Fitting a nanobody to a charged surface of a YceI family protein

Charged side chains are costly to bury, because a binder must replace the water they lose with well-placed polar partners. That is the problem on this YceI family protein from Litorimonas, where strands and loops present acids and lysines interspersed with small nonpolar residues.

Target sequence: MLDLRILSFSVFALCLTGCGQPQDLIQASAQDDTAEAKQETNWTVVKEESFIKFSAQQQGEEFEGEFTEFDAEILFYSDDLDVSKVTVKIPIQSADAGDSERNNTLPGKAWFSAKSYPVAIFRSDSIIETKEGAYSAIGSLSMKGTMRDIELPFSLSSSKESDGKVVMTGSMTLDRTHWNIGEDPWNTDEWVSRDIKLNVQITATPE

Starting nanobody sequence: QVQLVESGGGLVQPGRSLRLSCAASGYTLGNYYTAWYRQAPGKQRELVASIGMFGKTNYADSVKGRFTISRDNGKNTVYLQMNSLKPEDTAVYYCNVGYKNYWGQGTQVTVSS

Co-folded model of the target and the binder:
Amino acid sequence: MLDLRILSFSVFALCLTGCGQPQDLIQASAQDDTAEAKQETNWTVVKEESFIKFSAQQQGEEFEGEFTEFDAEILFYSDDLDVSKVTVKIPIQSADAGDSERNNTLPGKAWFSAKSYPVAIFRSDSIIETKEGAYSAIGSLSMKGTMRDIELPFSLSSSKESDGKVVMTGSMTLDRTHWNIGEDPWNTDEWVSRDIKLNVQITATPE
Amino acid sequence: QVQLVESGGGLVQPGRSLRLSCAASGYTLGNYYTAWYRQAPGKQRELVASIGMFGKTNYADSVKGRFTISRDNGKNTVYLQMNSLKPEDTAVYYCNVGYKNYWGQGTQVTVSS
């Protein structure tokens, strides 16, 4: 609903001059795009209540890490999943695997190759409800110059501590070699497991 | 190693303008949340302006309409254009990358007649 103040002011000013008749303004607009101006984002990520964590095994010992930086452009309507979409950007150099040797190695050419491919990007193709209260984000994950289809199962809940905040949680297992992360001779389970477990929480607030 | 270098601060009269720059090395700024914060003597550091990975900007109410944040990815630099400066804008201004993770050394802005 538009504010009436904006509409009145311009029209009356033109009428006072005698040349500014409202009809003079009507000549205009064959370019009336019926598409509404898109909002940049319907939801804003609450970074301090969000994380992208991963775990894997190095020589049989489990380690945890996280991507300490990410952002998302979220258009999500729980009552209209057909128009919902999410894009997530994850700077690869924000990976923190809890250890300086791992952190020095992961950006390297045989692993993430962060100099050449500095950002991982997830783009949803569709979001579906799989069971009551359970969802999947079906889309593509681009890492290290390779795009692969993935499906991230997730659930939604409301934060008790916030007005209108929604908490998305999801998890999945990825095979890192599908993106050639850990090139030969690292492309087996010998040193770092091929299976990478992801645990994602995105807390967001409506705009 | 991430390094952030602020410049463009100084002493100016009320109503004048300054443009702060923050040049980064070790990061591609367009891939990160970046912001300007400021800290006046005896006060906590506060957000002035921010720009996200998708280009969305945010401003403190006290600077809306006077200040503009922008990013030049080709120069790997974020800017703060400060117009219509007021004495209450006097502070050390800090460049921030990575949502409070990395900070520059700060540049002093003093607005007085």

Numbering runs sequentially along each chain, with no antibody scheme. Nothing here is measured: all structures and effects are computed predictions.

At the start, the binder's CDR1 rests N31 on target V119 and Y32 on target E69 and P91. In CDR2, M53 and F54 cover the strands around target D71, while K56 pairs with target E207. CDR3 reaches target K47, E48 and E69. Each step makes swaps in the incumbent, the best design so far.

The first step is G98S with N101R, and the predicted interaction keeps about the strength of the incumbent. S98 adds a hydrogen bond to target E69, while position 101 gives up its bond to that acid for one to target T68. The changes may offset each other, and the starting design stays.

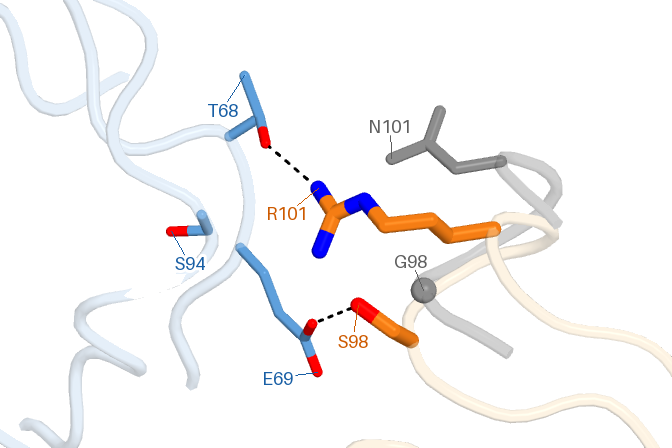
N101R and G98S near target T68, E69 and S94, with old side chains gray, new ones orange and target residues blue. These views use one predicted model apiece and draw its polar contacts as dashes; the text counts only contacts that most of the models share.

Carrying G52R and G98S, the modelled complex appears more stable. In CDR2, glycine only grazes target D71, whereas R52 packs against it, forms a salt bridge with it and hydrogen-bonds to the backbone of target V45. S98 again bonds to target E69. Arginine plausibly helps by supplying both reach and opposite charge, although it is not tested alone. Both swaps are kept.

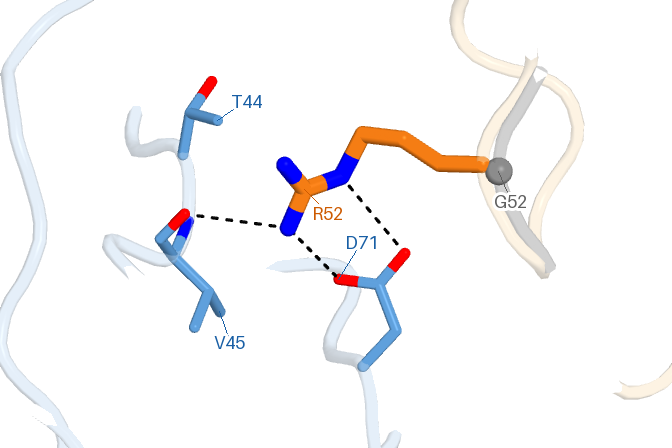
G52R beside target T44, V45 and D71.

Under N31V, Y32T, K56L and S98F, predicted affinity moves sharply downward. Three polar links disappear: N31 to target K89, K56 to target E207 and S98 to target E69. Their nonpolar replacements cannot make such bonds. T32 bonds to target E69 but gives up tyrosine's packing, and the pose shifts.

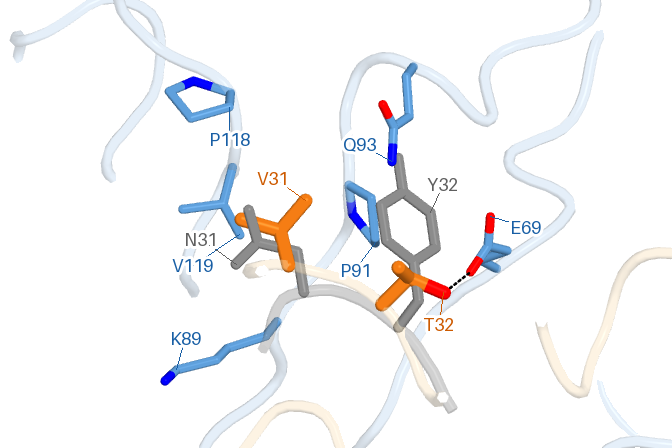
N31V and Y32T among target E69, K89, P91 and P118.

Following G30Y, Y32F, Y33T and F54D, computed affinity decreases greatly. No reliable pose emerges, so only the old contacts can guide us. F54 lies across target D71, A72, E73, T87 and K89, and aspartate would replace that broad ring with a negative charge near two acids.

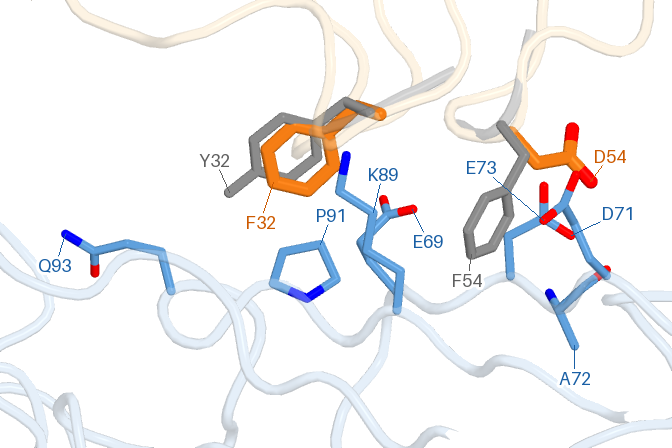
F54D and Y32F overlaid on the earlier pose, near target E69, D71, E73 and P91.

With G30S and N101R, the predicted interaction gains strength. In CDR3, N101 has no lasting contact in the incumbent, whereas R101 forms a salt bridge with target E69 and packs on target S94. S30 retains glycine's backbone bond to target K89. Arginine reaches a different partner than in the first step, so its value may depend on context. This variant becomes the incumbent.

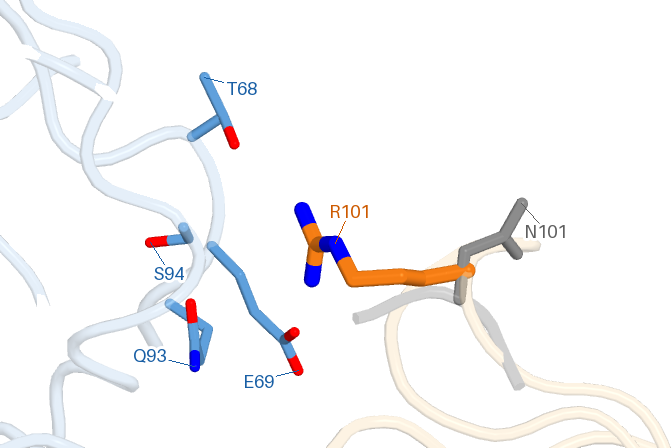
N101R near target T68, E69 and S94, with the old binder overlaid on the new pose.

Carrying N31L, R52G, K56R and S98G, the modelled complex appears far less stable. The glycines forfeit the bonds to target V45, D71 and E69, and L31 leaves target K89 for P118. The pose shifts, and a salt bridge from R56 to target E207 evidently fails to compensate.

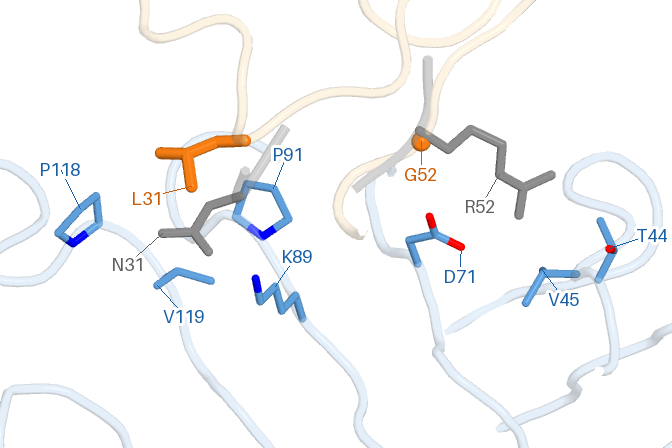
N31L and R52G with target V45, D71, K89 and P118.

Under N31E and Y102H, predicted affinity falls steeply. Glutamate might seem a natural partner for target K89, but it would also bring charge beside nonpolar target V119, where N31 packs. Y102 only brushes target Q93. Without a trustworthy pose, the cause remains uncertain.

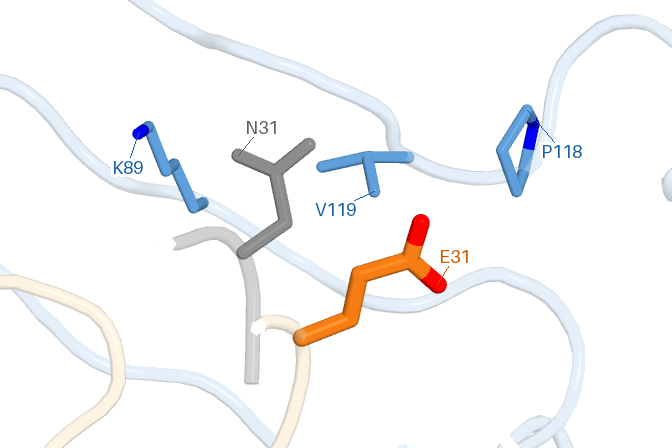
N31E near target K89, P118 and V119.

Following Y33S and Y102H, computed affinity decreases markedly. S33 still hydrogen-bonds to target E69, and H102 loses only a marginal contact. Elsewhere, however, N31 releases target K89 and R101 loses its salt bridge to target E69, so the damage may be indirect.

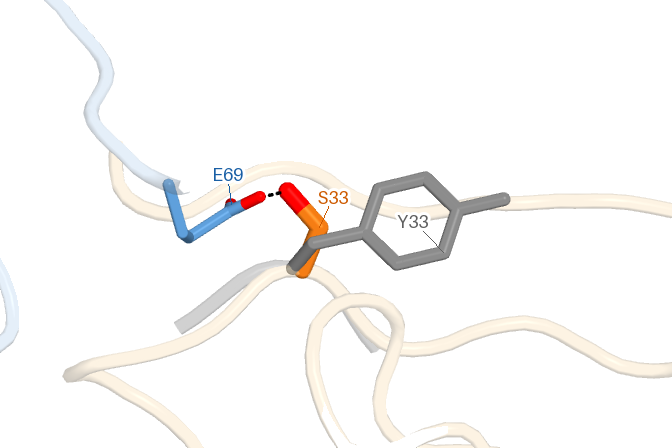
Y33S beside target E69.

With N31L and R52G, the predicted interaction loses much of its strength. The links from these positions to target K89, V45 and D71 vanish again, as does the R101 salt bridge. This pair is therefore enough for a large loss even with K56 and S98 intact.

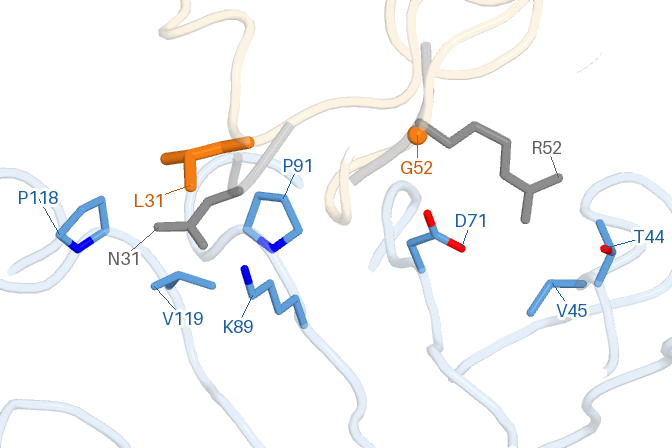
N31L and R52G among target V45, D71, K89 and P118.

Carrying S30G, N31L, R52G and K56R, the modelled complex appears much less stable. L31 now packs on both target P118 and V119, but positions 30 and 31 let go of target K89. G52 scarcely reaches target D71, and R56 merely skims the surface. Extra nonpolar contact seems a poor exchange for the lost polar bonds.

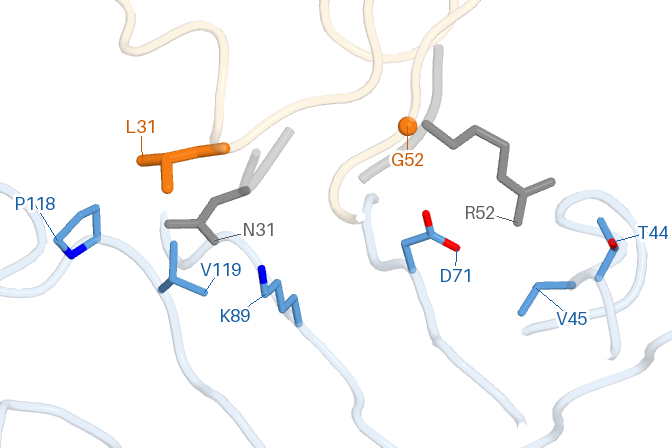
N31L and R52G near target D71, K89, P118 and V119.

Under R52G and Y102E, predicted affinity moves far downward. Y33 picks up target D71, yet arginine's salt bridge and its bond to target V45 are gone, and E102 finds no partner. The bonds from N31 and R101 lapse too. Every variant with R52G fares badly, which suggests that arginine is an anchor.

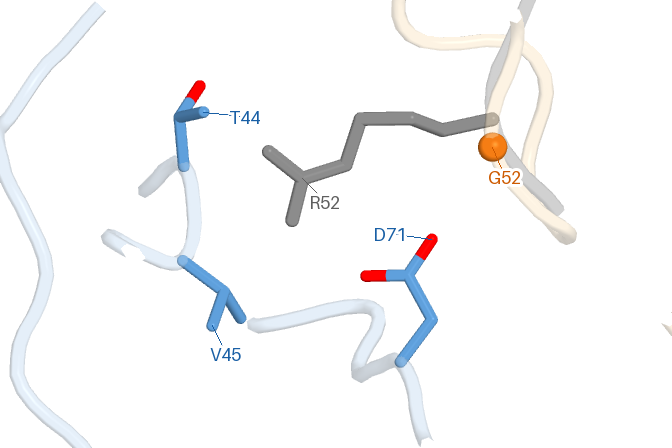
R52G facing target T44, V45 and D71.

Following F54Y and S98G, computed affinity drops steeply, and no dependable pose is found. Tyrosine adds only a hydroxyl, but the ring's closely packed site by target A72 and T87 may have no room for it. Glycine also removes the hydroxyl that bonds to target E69, so either swap could be responsible.

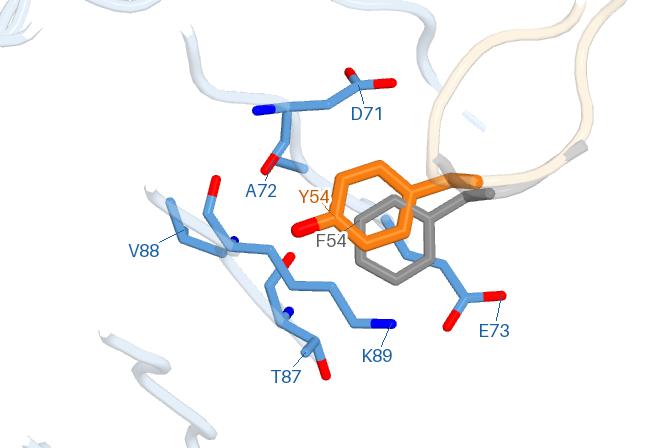
F54Y overlaid on the earlier pose, against target D71, A72, E73, T87 and K89.

With N31W, F54Y, S98H and R101N, the predicted interaction weakens greatly. Larger rings replace the small hydrogen-bonding partners of target K89 and E69, position 54 gains a hydroxyl, and position 101 loses its charge. The binder cannot be placed with confidence, and these effects cannot be separated.

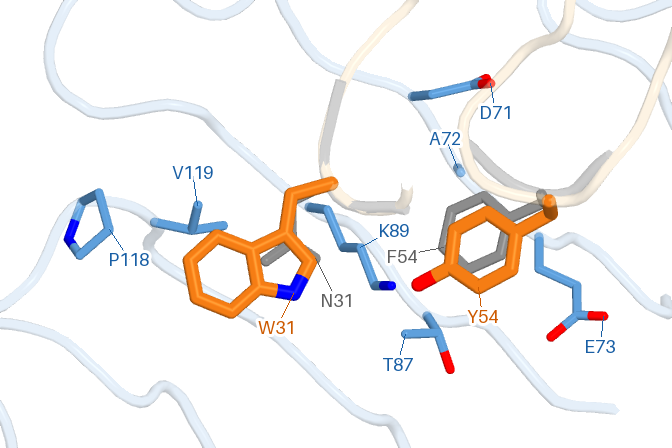
F54Y and N31W overlaid on the earlier pose, near target D71, K89 and V119.

Carrying Y33H, T34N, M53A and Y99W, the modelled complex appears more stable. M53 spreads over target E69, F70, D71, K89 and P91, whereas A53 touches only target D71. Both A53 and F54 now make backbone hydrogen bonds to that residue, and F54 also reaches target V88, perhaps because the smaller side chain lets CDR2 settle closer.

In CDR3, W99 packs on target K47 and hydrogen-bonds to target E69, on which tyrosine only packs. H33 keeps a backbone bond to that acid, and position 34 remains out of contact. The gain comes despite losing the bonds from S30 and N31 to target K89 and the R101 salt bridge, so those links appear dispensable. All four swaps enter the incumbent and share the credit.

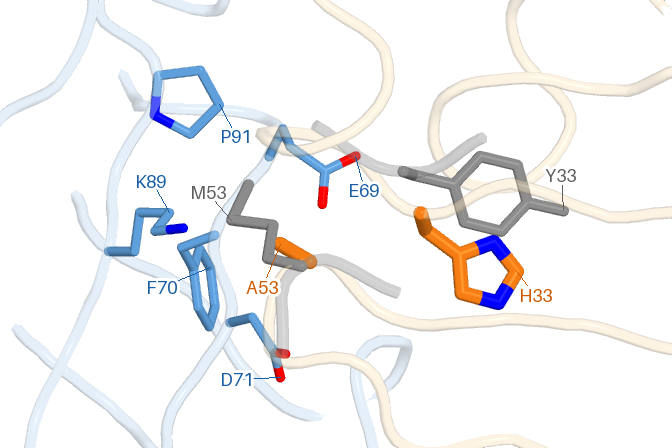
M53A and Y33H beside target E69, F70, D71, K89 and P91.

Under Y32R, R52E, F54W and G55T, predicted affinity moves sharply downward, with no credible pose. E52 would confront target D71 with a like charge, W54 enlarges a well-packed ring, and R32 removes the aromatic contact with target P91. Any of these could contribute.

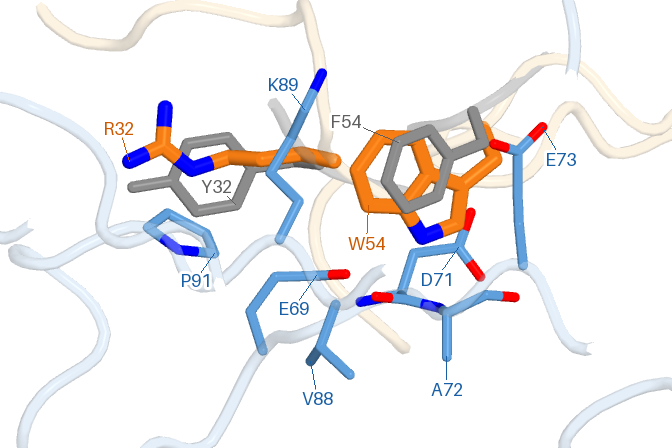
F54W and Y32R overlaid on the earlier pose, near target E69, D71, K89 and P91.

Following A53V and G55F, computed affinity decreases greatly, and the pose is again uncertain. Branched valine may disturb the backbone bond to target D71. Glycine, which barely meets target K38, may allow a loop shape that phenylalanine resists.

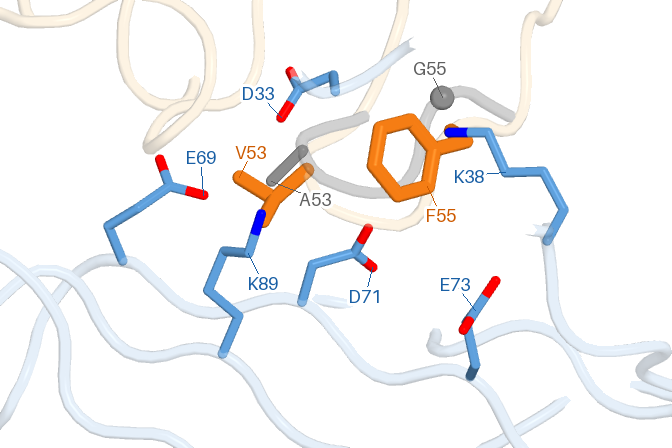
A53V and G55F overlaid on the earlier pose, near target K38, D71 and K89.

The best design overall carries G30S, Y33H, T34N, G52R, M53A, G98S, Y99W and N101R. It is predicted to bind far better than the start, with a confidently modelled interface.

Final sequence: QVQLVESGGGLVQPGRSLRLSCAASGYTLSNYHNAWYRQAPGKQRELVASIRAFGKTNYADSVKGRFTISRDNGKNTVYLQMNSLKPEDTAVYYCNVSWKRYWGQGTQVTVSS

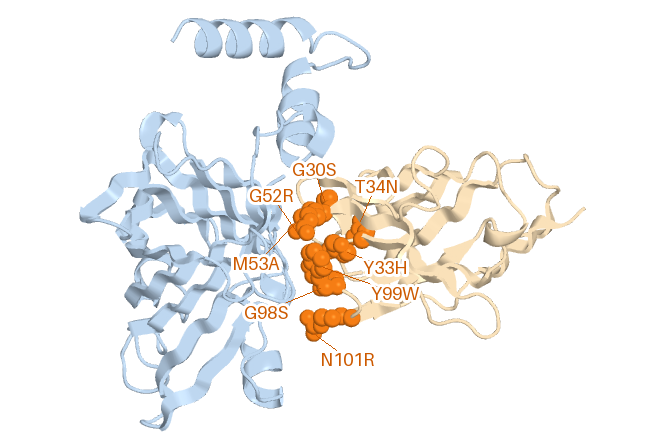
The final complex, with the target pale blue, the binder pale orange and side chains that differ from the start as orange spheres.

The predictions favor a binder organized around two target acids. At target D71, they favor arginine at binder position 52, a small residue at 53 and phenylalanine at 54, combining a salt bridge, backbone hydrogen bonds and broad packing. At target E69, they favor hydrogen bonds from binder S98, W99 and the backbone at 33. Around this core, binder N31 and Y32 cover target V119 and P91, K56 pairs with target E207, and R101 bonds to target T68.

They disfavor removing or reversing the charge at binder position 52, replacing N31 or F54, adding bulk at 53 and 55 together, and trading polar partners for nonpolar side chains. Since every step combines swaps, these preferences for individual positions remain inferences.